Scientist: A tryptophan on a helix sits at the heart of this site on an Azospirillum sulfurtransferase, and the binder is a nanobody.

The target is: MKAGDVPLHDTRAPEQFTGAVKSPQARVPGTIPGAAHLELTAFYSAADHRFQDPDAIRALAAQAGIPADGGPITFCNTGHQASVSWFALSELAGLPGVRLYDGSMSEWTADPAHPVQTGVEPGAKGGVRTGGGAAG

The starting binder is: EVQLVESGGGLVQAGGSLRLSCAASGFTFSNYLMGWYRQAPGKQRVVVASIFSYGFELYPDSVKGRFTISRDNAKNTVYLQMNSLKPEDTAVYYCAKRYFRYGENDHWGQGTQVTVSS

How do they meet?

Colleague: Every structure and binding effect here is a computed judgement from a model of the interface, not a measurement. Numbering runs sequentially along each chain, without an antibody scheme.

That tryptophan, target W86, is surrounded by binder L33 from CDR1 and R98 and F100 from CDR3. CDR2 lies along target H80, S83, V84 and F87, while the framework reaches target E91 and the loop around R50. CDR3 also runs beside the target strand holding R99 and L100.

Scientist: Does Y54->D, in the binder's CDR2, improve affinity?

Colleague: No, predicted affinity drops. The tyrosine rests against target H80 and hydrogen-bonds to S83, whereas the mutant has no reliable placement. In this design, a short, charged aspartate may be unable to replace those contacts.

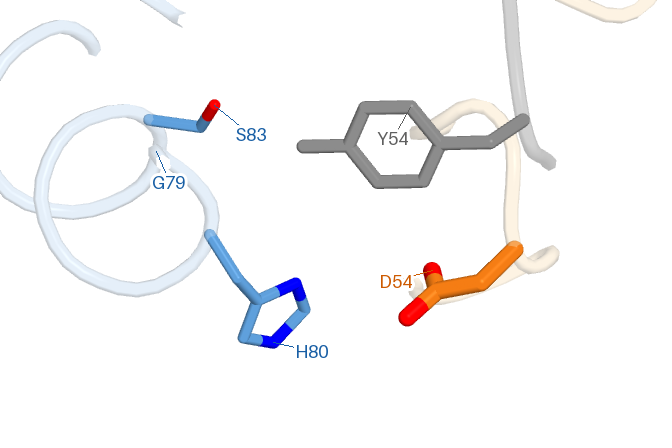
Y54->D beside target G79, H80 and S83, with the old side chain gray, the new one orange and target residues blue. The close-ups each come from a single predicted structure, whose polar contacts are dashed; some don't hold up in repeat predictions, and the text doesn't count them.

Scientist: What does Y59->L, also in CDR2, do to target engagement?

Colleague: Engagement is predicted to weaken. The tyrosine only grazes target F51 and F87, yet with leucine the binder's position becomes uncertain. Such faint contacts don't explain the loss.

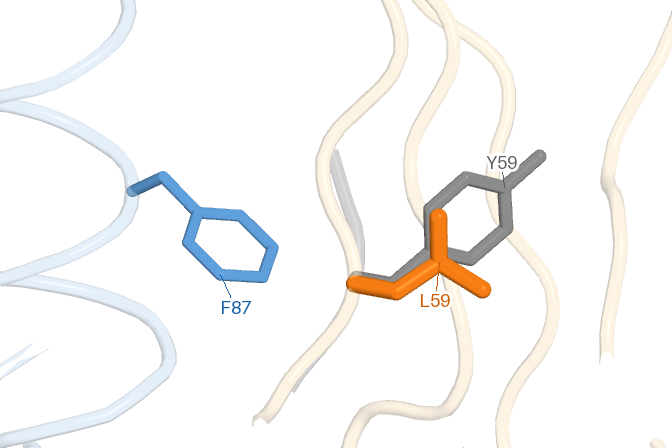
Binder edit Y59->L near target F87.

Scientist: How does binder Y54->L affect the bound state?

Colleague: The modelled bound state is destabilised, with no dependable pose. Leucine is hydrophobic, but it lacks the ring that meets target H80 and the hydroxyl for S83, which may matter in the starting design.

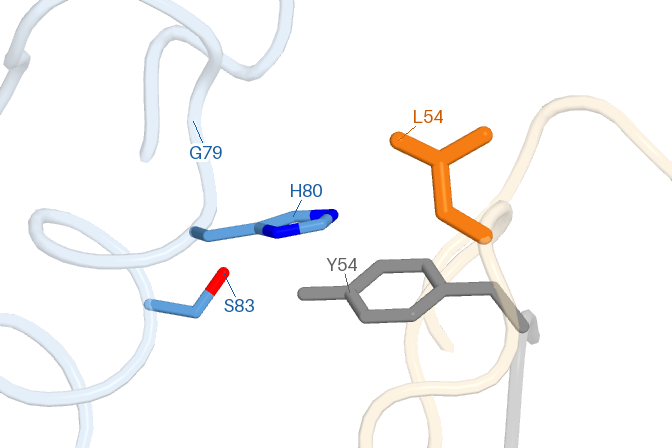
Binder edit Y54->L with target G79, H80 and S83.

Scientist: Is R101->Y, in CDR3, likely to harm binding?

Colleague: Yes, it is predicted to be harmful. The arginine lies against target D102 and forms a salt bridge with it. The mutant cannot be placed with confidence, plausibly because neutral tyrosine gives up that charge pairing.

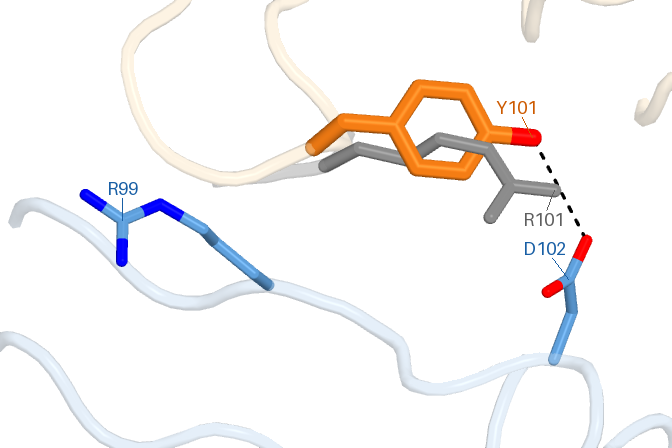
Binder edit R101->Y beside target R99 and D102.

Scientist: Does F100->H, next door in CDR3, raise affinity?

Colleague: No, computed affinity falls. Binder F100 touches target W86 and L100, and its backbone hydrogen-bonds to that of L100. Histidine leaves the pose unresolved, so a polar ring may suit these hydrophobic neighbours poorly.

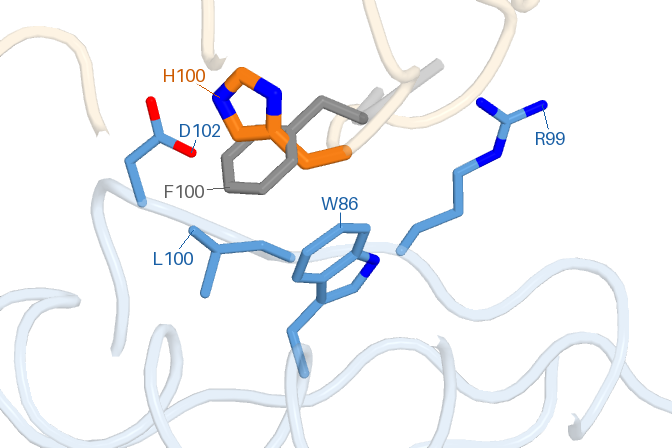
Binder edit F100->H among target W86, R99, L100 and D102.

Scientist: What follows for engagement from binder R101->W?

Colleague: Weaker engagement is expected. Tryptophan offers a broad surface but no positive charge for target D102, and no convincing complex emerges. Extra bulk apparently cannot stand in for the salt bridge.

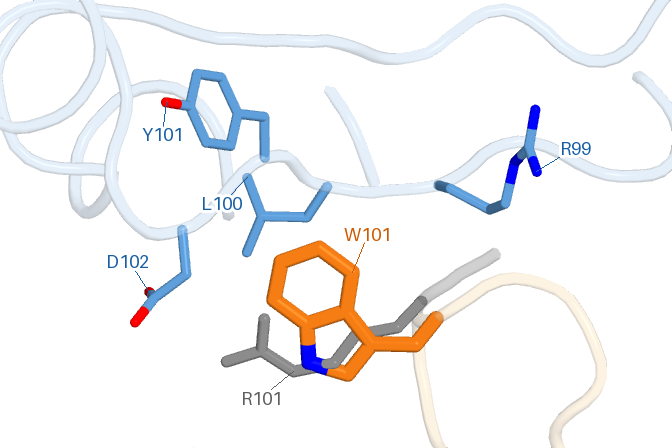
Binder edit R101->W with target R99, L100, Y101 and D102.

Scientist: How would you characterise the bound state with binder R101->E?

Colleague: It is predicted to be less stable. Glutamate would face target D102 with a like charge, and the binder has no settled position. Taken together, the replacements here suggest that arginine's positive charge matters.

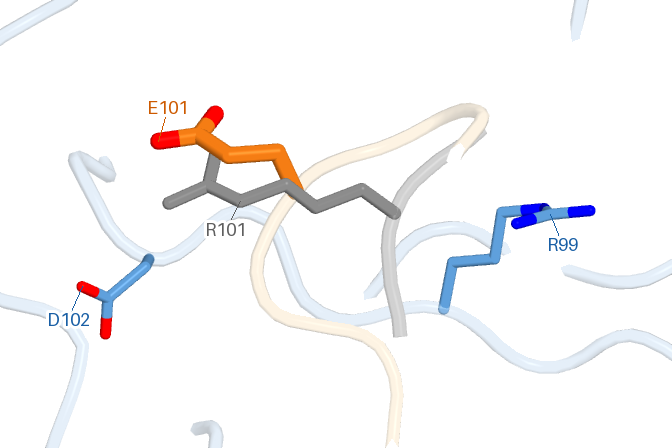
Binder edit R101->E near target R99 and D102.

Scientist: Would binder F100->T be harmful?

Colleague: No, it is predicted to help, and this mutant replaces the start as the best design so far. Threonine keeps the contact with target W86 and the backbone hydrogen bond to L100, although the packing against L100 drops away. Its branched side chain favours an extended backbone, which may suit pairing with a strand.

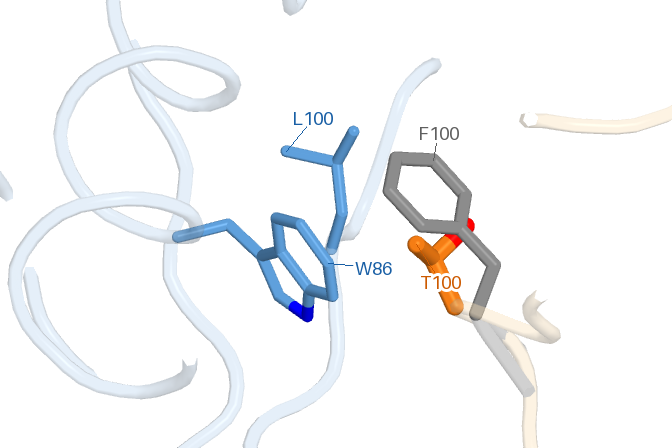
Binder edit F100->T beside target W86 and L100.

Scientist: With T100 carried forward, does L33->F in CDR1 improve affinity?

Colleague: No, predicted affinity drops sharply. Leucine fits against target W86, while the phenylalanine mutant has no trustworthy pose. The larger, rigid ring probably crowds the tryptophan.

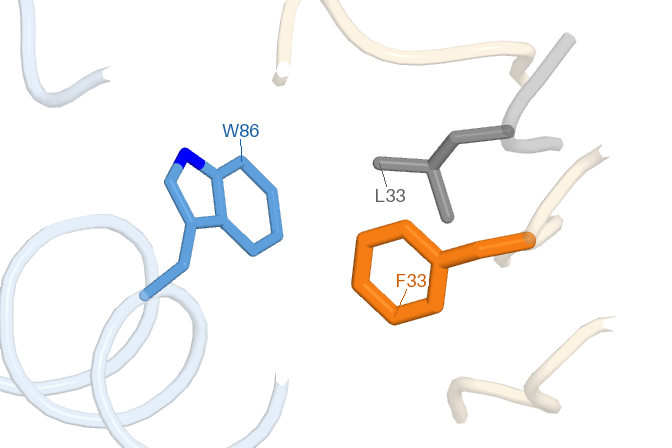
Binder edit L33->F next to target W86.

Scientist: What consequence does F56->S, in CDR2, have for engagement?

Colleague: Modelled engagement is weaker. The phenylalanine covers target V84, and with serine the arrangement becomes uncertain. A small polar group is presumably a poor neighbour for that hydrophobic spot.

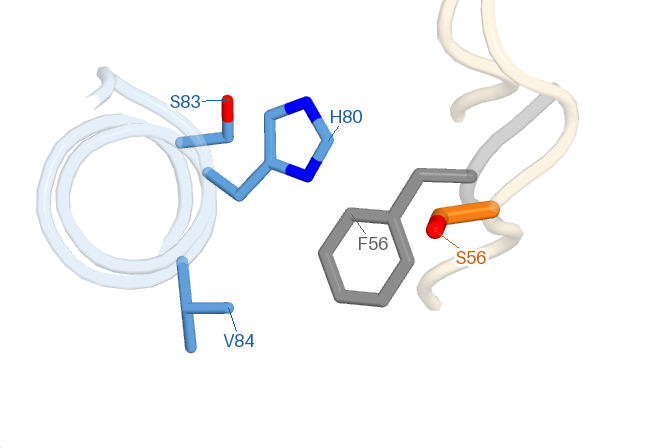
Binder edit F56->S with target H80, S83 and V84.

Scientist: What is the impact of binder T100->W on the bound state?

Colleague: It is destabilised in the prediction, so threonine stays. Tryptophan retains the contact with target W86 and the backbone bond to L100, and even adds packing against L100. The contacts don't account for this result, but they show that touching more of the target need not help.

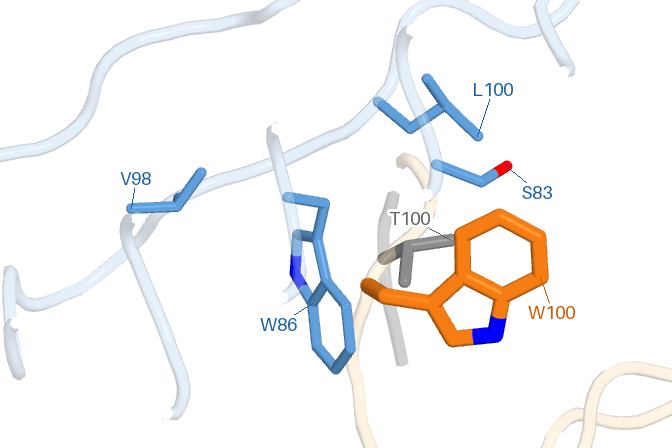
Binder edit T100->W among target S83, W86, V98 and L100.

Scientist: Is binder F56->L likely to hurt binding?

Colleague: No, a benefit is predicted, and L56 joins T100 in the best design so far. Where phenylalanine presses on target V84, leucine only brushes H80, S83 and V84. Given the serine result, this position may prefer a hydrophobic side chain of moderate size, though the contacts alone don't explain the gain.

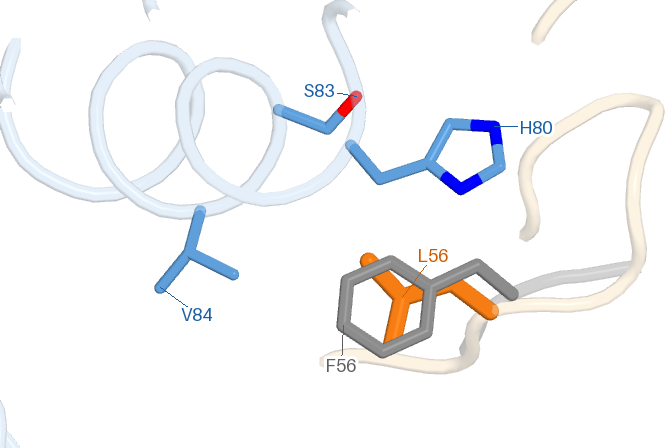
Binder edit F56->L beside target H80, S83 and V84.

Scientist: Does Y99->D, in CDR3, increase affinity?

Colleague: Yes, predicted affinity improves greatly, and the best design so far now carries F56->L/Y99->D/F100->T. The tyrosine lies against target G97 and R99 and hydrogen-bonds to the G97 backbone, whereas aspartate makes no lasting target contact. Binder Y102 also loses its contacts with target M1 and R99, while binder D61 gains a hydrogen bond to the backbone of target F51.

Perhaps removing the ring lets the whole binder settle differently. A negative charge near target R99 could also help, but no salt bridge appears.

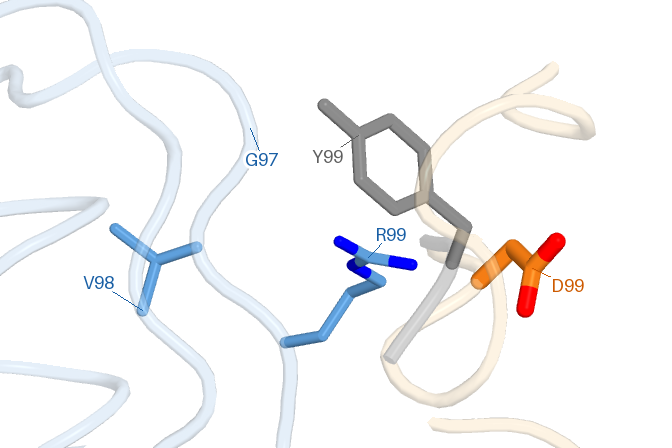
Binder edit Y99->D near target G97, V98 and R99.

Scientist: On that background, what do you expect for engagement from binder Y54->S?

Colleague: Essentially no change is predicted, so Y54 stays. Serine keeps neither the packing on target H80 nor the hydrogen bond to S83. Those contacts seem dispensable in this version of the binder.

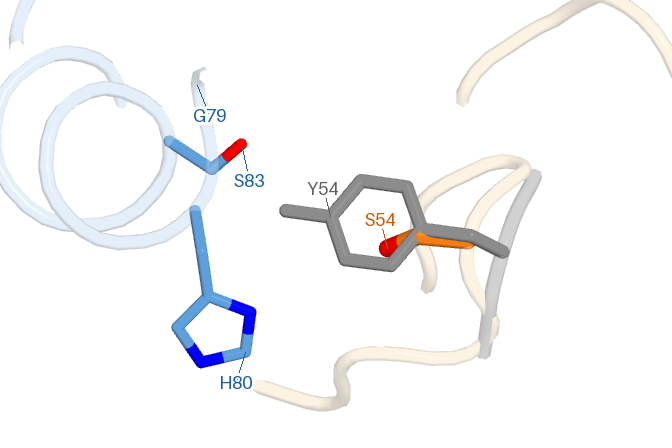
Binder edit Y54->S with target G79, H80 and S83.

Scientist: How does the bound state respond to F52->Y, in CDR2?

Colleague: The computed bound state is destabilised. Phenylalanine touches both target S83 and W86. Tyrosine stays against S83 and hydrogen-bonds to its backbone, but loses W86. Farther away, binder D61 loses its packing on target R50 and its bond to the F51 backbone. Accommodating the hydroxyl may shift the binder at the expense of these contacts.

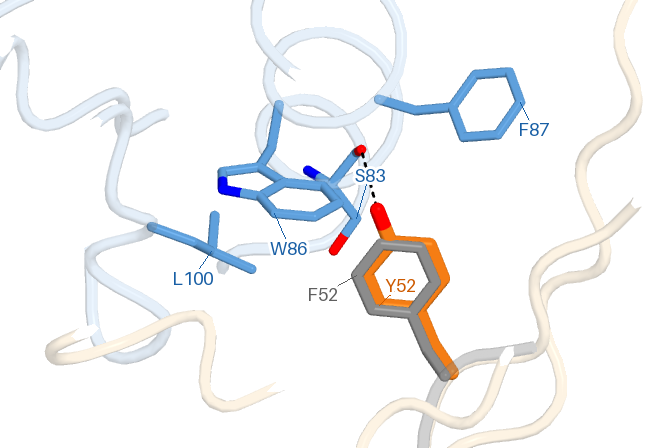
Binder edit F52->Y among target S83, W86, F87 and L100.

Scientist: Is R98->I, in CDR3, likely to be harmful?

Colleague: Yes, the predicted harm is large. Arginine both lies against target W86 and forms a salt bridge with E91. Isoleucine preserves only the W86 contact, which points to the charge pair as the important loss.

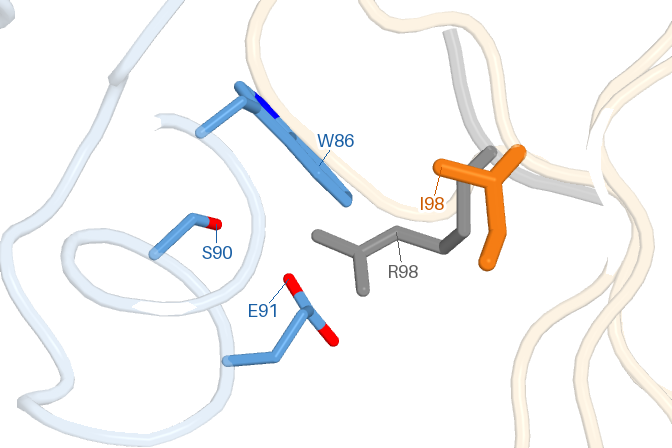
Binder edit R98->I beside target W86, S90 and E91.

Scientist: Does Y54->D improve affinity when made on the best design so far?

Colleague: No, predicted affinity is about steady, and Y54 is retained. Aspartate only skims target H80 and loses the hydrogen bond to S83. The same edit is unfavourable in the starting design, so the edits carried forward may together make the interface less dependent on this tyrosine.

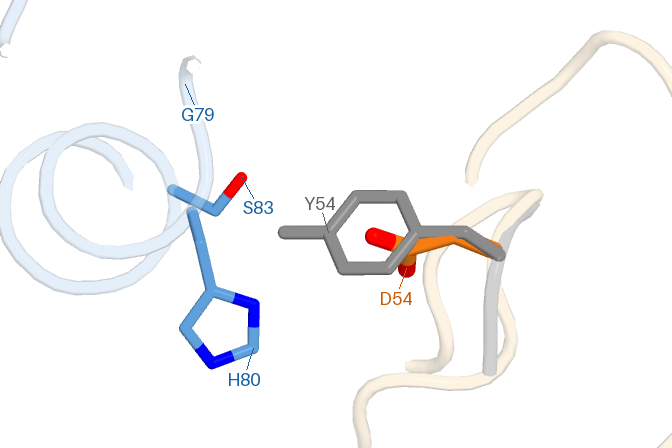
Binder edit Y54->D near target G79, H80 and S83.

Scientist: Which design ranks highest overall?

Colleague: The one carrying F56->L/Y99->D/F100->T. Its predicted binding is far better than that of the start, and its interface is modelled with confidence.

Its sequence is: EVQLVESGGGLVQAGGSLRLSCAASGFTFSNYLMGWYRQAPGKQRVVVASIFSYGLELYPDSVKGRFTISRDNAKNTVYLQMNSLKPEDTAVYYCAKRDTRYGENDHWGQGTQVTVSS

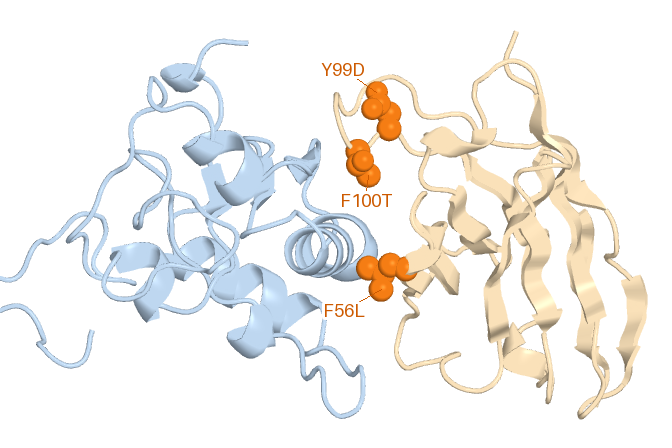
The whole final complex, with the target pale blue, the binder pale orange and side chains that differ from the start as orange spheres.

Scientist: So what does this target want from a binder?

Colleague: The predictions favour a close fit around target W86, supplied by binder L33, F52, R98 and T100. That means an aliphatic side chain at 33, a plain aromatic ring at 52, and an arginine at 98 that also pairs with target E91. At 100, compact threonine does best among the residues tried. In the final complex it both touches target L100 and bonds to its backbone.

Around that core, binder Y37 hydrogen-bonds to target E91, binder V47, S50 and L58 cover target F87, and binder D61 and K64 meet the target loop from H49 to F51. These positions are never varied, so their preferences are untested.

The predictions also favour leucine at binder position 56, aspartate at 99, and keeping Y59 and R101, although none makes a firm target contact in the final model. Position 54 tolerates small polar residues once the other edits are present. They disfavour added bulk at 33, a hydroxyl on the ring at 52, serine at 56, rings at 100, and loss of the positive charge at 98 or 101.